# Tuning a minibinder against an invasion associated locus B family protein

The target is an invasion associated locus B family protein.

Target sequence: MFKGALSRTAVFMACLLLSGPHAAGQEVASSNYRIKPSEVIVPSELKLGDYQRIIRPFENWTLICDENLKVRQRVCNATQIIENGAGQVAFSWSLAATKGGDPYMILRTAPVAKSDGRISLRFEGRKEPIQVRLDGCSKTVCVGMLPVGPILREQISKSSAPTISYPTMDGQTISVTAPLKGLSTAVKAIK

Starting binder: MRRRREAFEELLDLFSLFFPNKRFVFAFVEYLLNGDPESEEQLKEFIKQIPKSDAELFLKLFKRLFERFGIDSSEYEEKLEKLFRKYLK

Backbone model:
């Protein structure tokens, strides 16, 4: 039985773990203590302490900023991630807070999305949804880019809750509600 | 100069979506700008964990992003391809 083999492997691993300080001649493990490094990688030109990552929760949205404190440069995005009941990402989208030019939202679907399909953003009170092509798919994600145009700007200001949907390769449709409420507040906090 | 900065800011969103550990984002930008060995070393273990299909999609989107800003990305593409070839499994 495959389970029997896994059980034997698990017992073997458990024995190794239980006898982990065996060794033994092995104070090697105890002599190899180290300070756990920070989870944030700092660019080589910056001293420790000159870099800051800020994660700020807002309603429905998370603001994530990376800051070079030496030259007072900050790069932020506001991100929403929507998971299914199993904790797998069904949809996410991010907005960078640019000071000029035409900003974009980057939209991310599950990898089961039909690669030649579109992400549909349907807003209450509008008959035509915004359609977004997928720019490509990997084994873990499909990605589309949506300029923040007049319709989306209006819906952000109204704090609407569009229905986001996309077809999957098996002929189903994934459909989620993606509330915009909180996004405007998160973006304003960057300033 | 302002348009180049905006393209790199949008690139950070791509990093956050494709590479869920955002703590590498500035190391990627530093490597693209300067190619310095210390930034490359910081990225090495992270890149070994990237699925090849994710890296290929990221390069495609990277190019499209810079094209939207009217910026020649060829130098940065070469650096990033070299980095991925060196450390992807």
């Amino acid at each position: 039985m495959f389970k029997g083999a896994l059980s034997r492997t698990a017992v073997f691993m458990a024995c190794l773990l239980l006898s982990g300080p065996h060794a033994a001649g092995q104070e090697v493990a105890s002599s190899n203590y180290r300070i756990k490094p920070s989870e944030v990688i700092v660019p080589s030109e910056l001293k420790l302490g000159d870099y800051q990552r800020i994660i700020r929760p807002f309603e429905n949205w998370t603001l994530i900023c990376d800051e070079n404190l030496k030259v007072r440069q900050r790069v932020c995005n506001a991100t929403q991630i929507i998971e299914n009941g199993a904790g797998q990402v069904a949809f996410s989208w991010s907005l960078a807070a640019t000071k000029g030019g035409d900003p974009y939202m980057i939209l991310r679907t599950a990898p089961v999305a039909k690669s030649d399909g579109r992400i549909s953003l349907r807003f209450e009170g509008r008959k035509e949804p915004i359609q977004v092509r997928l720019d490509g798919c990997s084994k873990t994600v499909c990605v589309g880019m949506l300029p923040v145009g007049p319709i989306l700007r209006e819906q952000i200001s109204k704090s609407s809750a569009p229905t986001i949907s996309y077809p999957t390769m098996d002929g189903q449709t994934i459909s989620v509600t993606a509330p915009l409420k909180g996004l405007s507040t998160a973006v304003k906090a960057i300033k | 100069m302002r348009r180049r900065r905006e393209a790199f800011e949008e690139l950070l969103d791509l990093f956050s979506l494709f590479f869920p550990n955002k703590r590498f984002v500035f190391a990627f930008v530093e490597y693209l700008l300067n190619g310095d060995p210390e930034s490359e070393e910081q990225l090495k273990e992270f890149i070994k964990q990237i699925p090849k299909s994710d890296a290929e999609l990221f390069l495609k989107l990277f190019k499209r992003l810079f094209e939207r800003f009217g910026i020649d990305s060829s130098e940065y593409e070469e650096k990033l391809e070299k980095l991925f070839r060196k450390y992807l499994k």

Nothing here is measured in a lab: both structures and outcomes are computer predictions.

## 1. What happens with L14Q/V25I/L57A?

The binder's Leu57, in helix 4, rests on the target's Gly136, Cys137 and Ser138, while Leu14 and Val25 make no lasting contact. The variant scores far below the starting design, with no reliable binding pose, so the start remains our template. Alanine may leave a gap where leucine covered the target, though the other mutations could disturb the binder's fold.

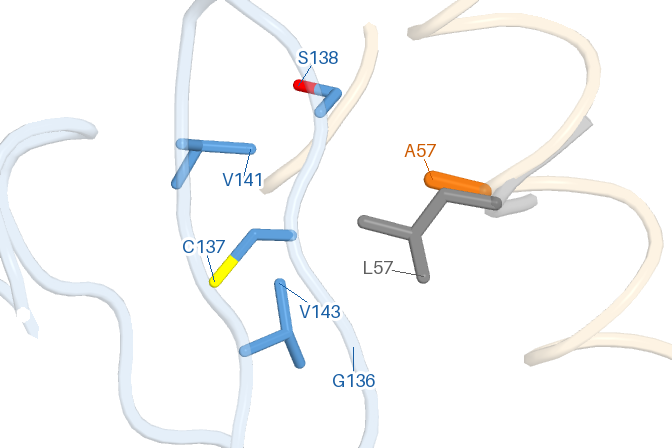
L57A near target Gly136, Cys137 and Ser138, with the old side chain gray, the new one orange and the target's residues blue. These views use one predicted model apiece and draw its polar contacts as dashes; the text counts only contacts that most of the models share.

## 2. How does F8E/K22N fare?

Binder Phe8, in helix 1, has no regular partner. Lys22, in helix 2, lies against target Ile64 and hydrogen-bonds to Asn77 and, through its backbone, Arg53.

Predicted affinity is higher, making this the new template. Glu8 grazes target Gln73, Asn22 keeps only the backbone bond, and binder Phe69 now meets target Tyr104. Removing a positive charge near Arg53 may help, but either mutation could be responsible.

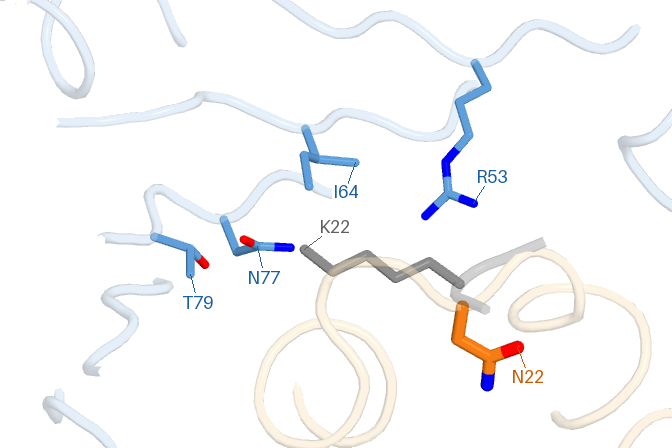
K22N beside target Arg53, Ile64 and Asn77.

## 3. What does D13I/R23L/L61K do?

On the binder, Asp13 touches target Thr98, Arg23 lies along Glu39 and Val40 and hydrogen-bonds to the Glu39 backbone, and Leu61 contacts Asp135 and Val143.

This variant scores far below the template and is dropped, with no dependable pose. Putting charged lysine against greasy Val143 is one plausible cause among three simultaneous changes.

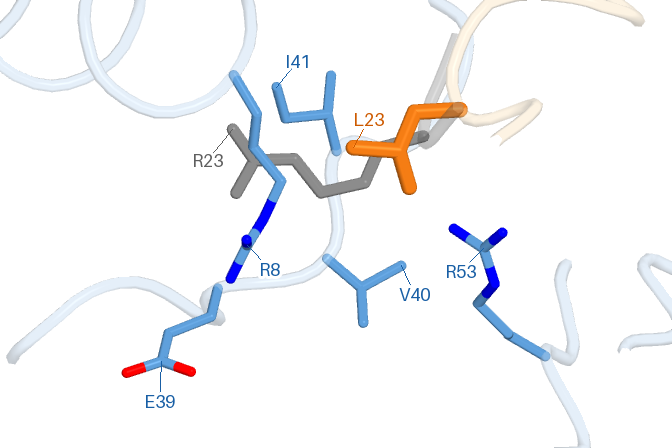
R23L near target Glu39, Val40 and Ile41.

## 4. What about D13H/L57F?

Rings replace binder Asp13, next to target Thr98, and binder Leu57, over target Gly136 to Ser138. Predicted affinity is much lower, and the template stays. The complex has no trustworthy pose. Both smaller and larger replacements for Leu57 have now accompanied large losses, suggesting a close fit, although neither was tested alone.

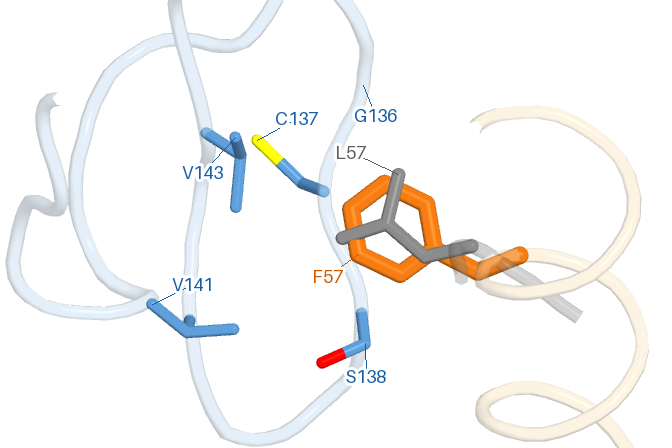
L57F over target Gly136, Cys137 and Ser138.

## 5. Does Q49E matter?

Gln49, in the binder's helix 3, has no consistent target contact. The variant scores about level with the template and is not kept. Glu49 stays clear of the target too, which probably explains the tie. Elsewhere, binder Val25 gains contact with target Val75, while binder Glu9 loses a salt bridge to target Lys99.

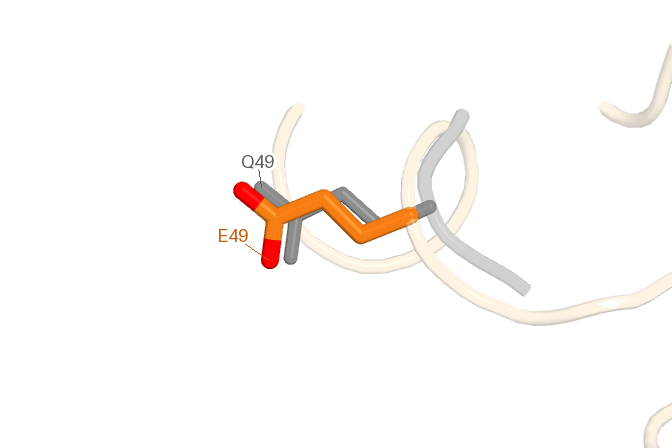
Q49E, with no target residue close enough to show.

## 6. What difference does D54E make?

Binder Asp54, in helix 4, hydrogen-bonds to Ser138 and Thr140 in a target loop and nestles against Thr140. Lengthening it by one carbon lowers predicted affinity, so aspartate stays.

Glu54 keeps both bonds but leans on Ser138 instead, and binder Leu17 picks up target Tyr104. Since the charge is unchanged, the shorter, less flexible side chain probably fits this loop better.

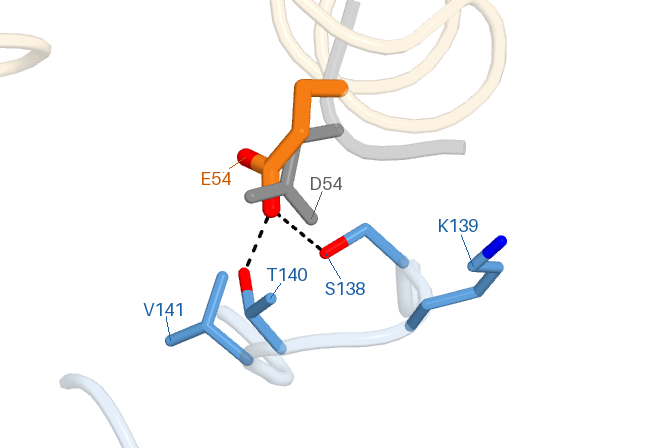
D54E beside target Ser138 and Thr140.

## 7. How does E8L/E38F compare?

Two binder glutamates turn hydrophobic: Glu8, which brushes target Gln73, and Glu38 in helix 3, which touches and hydrogen-bonds to target Ser44. The pair scores below the template and is set aside.

Leu8 makes no lasting contact, while Phe38 meets target Glu45. The binder shifts, gaining some contacts but losing those from its Leu12, Asn22 and Phe24 to target Gln73, Arg53 and Ile41, respectively. These polar surroundings may suit hydrophobic side chains poorly.

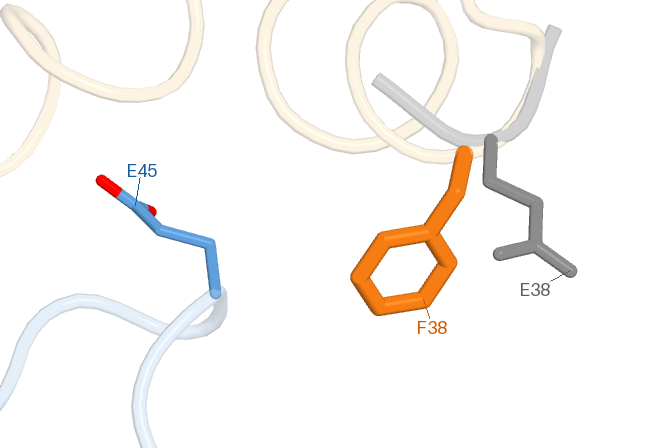
E38F near target Glu45, with the earlier binder overlaid on the variant's pose.

## 8. What comes of D13L/S53H?

Binder Asp13 touches target Thr98. Binder Ser53, in helix 4, sits against target Ser138 and Lys139, hydrogen-bonding to the latter's backbone. Predicted affinity comes out lower, leaving the template unchanged.

Leu13 adds contact with target Ala96, and His53 keeps serine's interactions, so the contacts don't explain the loss.

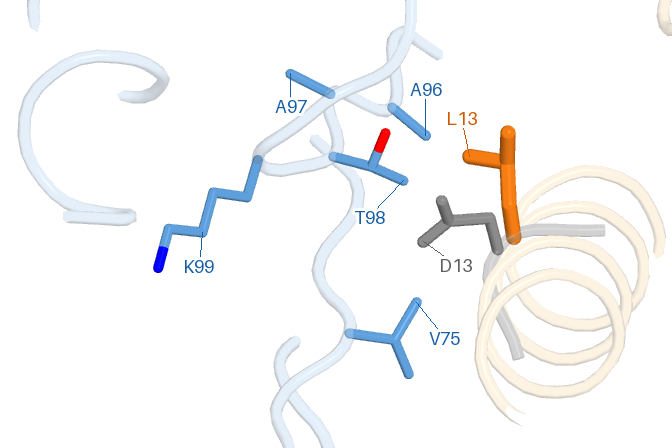
D13L near target Ala96 and Thr98.

## 9. Where does F18W/D54L land?

Binder Phe18, in helix 1, skims target Arg108 and Val143, while Asp54 hydrogen-bonds to target Ser138 and Thr140. The variant lands far below the template, without a credible pose, and is discarded. Leucine's side chain cannot bond to those two hydroxyls, a likely cost, though bulky tryptophan may contribute.

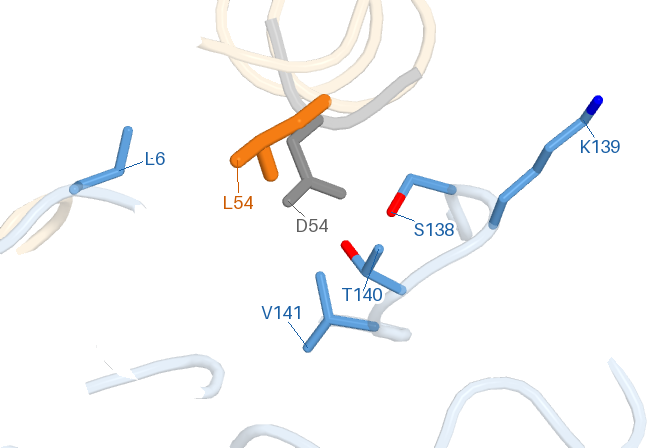
D54L beside target Ser138 and Thr140.

## 10. What is the effect of I50M?

Ile50 lies in the binder loop before helix 4, with no persistent target contact. With methionine, predicted affinity is higher, and the mutation joins the template.

Met50 doesn't engage the target either, but binder Asn21 gains a hydrogen bond to target Arg53. The benefit is presumably indirect, perhaps through the binder's internal packing.

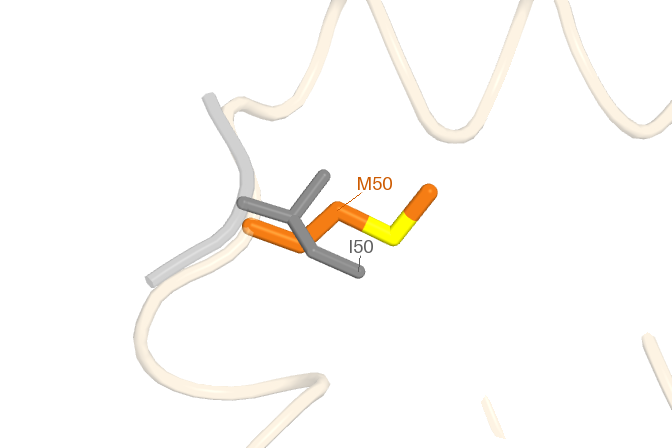
I50M, with no target residue in drawing range.

## 11. How does R23E/E78R turn out?

Two binder charges reverse. Arg23 now rests on target Ile41, and Glu78, in helix 5, has no stable target partner. The variant scores above the template and replaces it.

Glu23 lightly touches target Glu39, Ile41 and Arg53, Arg78 remains uninvolved, and the backbone of binder Ser16 bonds to target Asn77. A negative charge may sit better near Arg53, although the two mutations aren't separated.

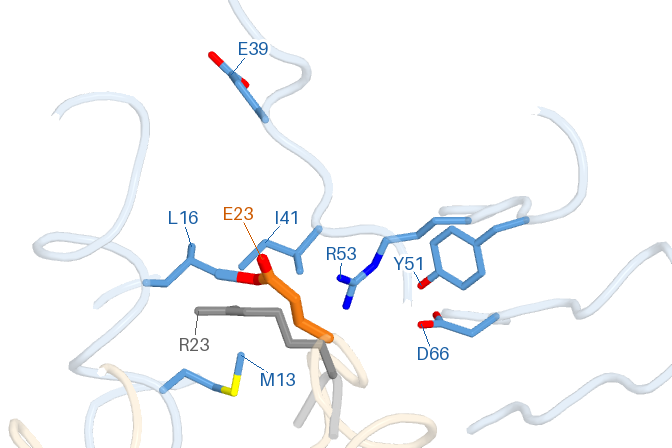
R23E near target Glu39, Ile41 and Arg53.

## 12. What does F46Y/Q49E/R64K bring?

Binder Phe46 and Gln49, in helix 3, lack regular target contacts. Arg64, in helix 4, touches target Asp135 and forms a salt bridge with it. Predicted affinity is higher, and all three mutations carry forward.

Lys64 preserves the bridge, adds a hydrogen bond to the Asp135 backbone and reaches target Met145, while Tyr46 and Glu49 stay out of contact. Q49E alone made no real difference earlier, so lysine's fit is a reasonable explanation, though Tyr46 could act indirectly.

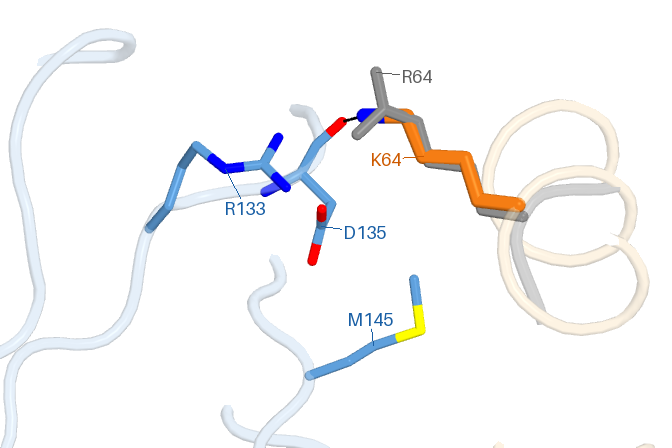
R64K beside target Asp135 and Met145.

## 13. What happens with E10V/N22P?

Binder Glu10, in helix 1, holds no target contact. Asn22 now lies against target Ile64 and Asp66 and hydrogen-bonds to Asn77 and the Val75 backbone. Scoring above the template, this variant takes its place.

The binder shifts, with Pro22 settling on target Leu46, Leu48 and Arg53, and Val10 still uninvolved. Binder Arg5 and Glu9 gain backbone bonds to target Gln73, while Leu12 leaves Gln73 and Ser16 loses its bonds to target Cys76 and Asn77. Proline may both suit the leucine patch and stiffen the start of helix 2, though Val10 could share the credit.

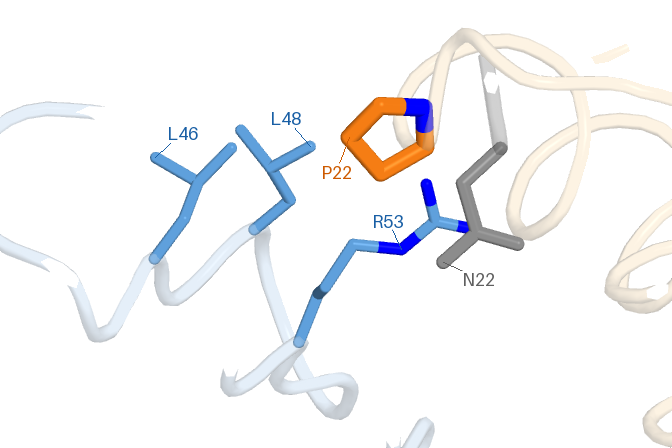
N22P near target Leu46, Leu48 and Arg53, with the earlier binder overlaid on the variant's pose.

## 14. How does E6K/L12T/L17I perform?

All three lie in the binder's helix 1. Glu6 has no steady partner, but Leu12 contacts target Tyr51, Asp66, Glu67 and Val75. Leu17 covers target Asn77, Ala96, Tyr104 and Ile106, with a backbone bond to Arg108. Predicted affinity is far lower, so the template stands.

Lys6 makes no lasting contact, Thr12 retains only Val75, and Ile17 loses Asn77 and Tyr104. The pose moves, breaking the Arg5 and Glu9 bonds to target Gln73. Threonine and isoleucine branch close to the backbone and favor helices less than leucine, so they may both cover less target and weaken the helix.

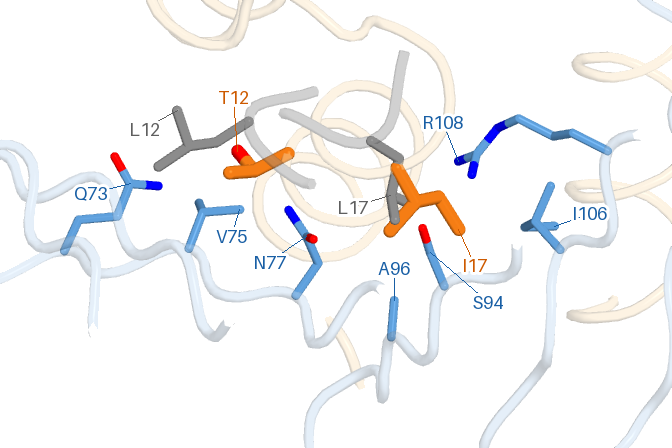
L12T and L17I near target Val75, Asn77, Ala96 and Ile106.

## 15. Does P51S change anything?

Pro51, in the binder loop before helix 4, makes no sustained target contact. Predicted affinity is essentially unchanged, and proline is retained. Ser51 also stays off the target, so this position seems to matter little to the interface.

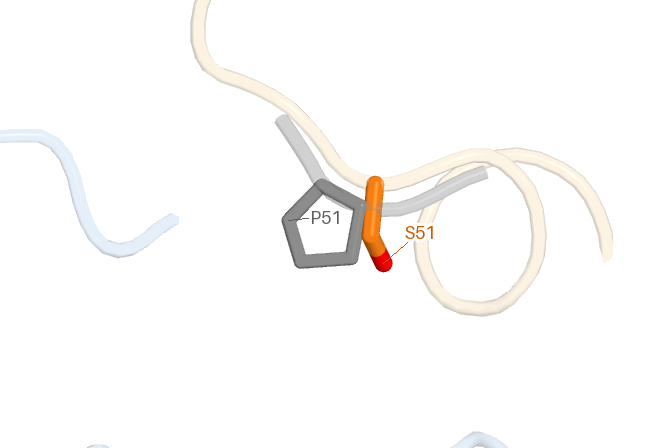
P51S, with no target residue near enough to draw.

## What does this target want?

The best design is variant 13, carrying F8E/E10V/K22P/R23E/F46Y/Q49E/I50M/R64K/E78R. It scores far above the start, with a confidently predicted interface.

Final binder: MRRRREAEEVLLDLFSLFFPNPEFVFAFVEYLLNGDPESEEQLKEYIKEMPKSDAELFLKLFKKLFERFGIDSSEYERKLEKLFRKYLK

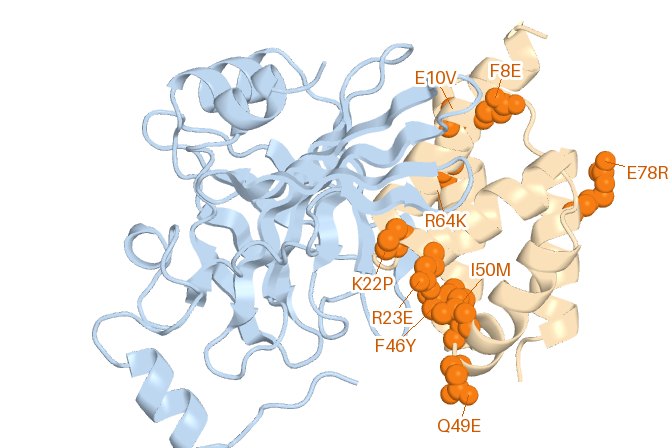
The final complex, with the target pale blue, the binder pale orange and side chains that differ from the start as orange spheres.

The predictions favor hydrophobic coverage of the target's strands. In the binder's helix 1, that means Leu12 against target Tyr51 and Val75, and Leu17 against Ala96, Tyr104 and Ile106. In helix 2, Pro22 meets target Leu46 and Leu48, while Phe26, never mutated here, spans Leu48, Tyr51 and Arg53. In helix 4, Leu57 covers target Gly136 to Ser138, and Leu61 meets Val143 and Met145.

Around these, the predictions favor well-matched polar groups on the binder: a short aspartate at 54 for target Ser138 and Thr140, a lysine at 64 for target Asp135, and no positive charge at 22 or 23. Asp13, which ends up hydrogen-bonded to target Tyr104, also looks worth keeping.

They argue against resizing binder Leu57, charging Leu61, lengthening Asp54 or making it hydrophobic, and putting threonine at 12 together with isoleucine at 17. Most of these preferences come from combined mutations, so they remain inferences. The evidence is cleanest for Asp54 and for Met50, which improves predicted affinity without any lasting target contact of its own.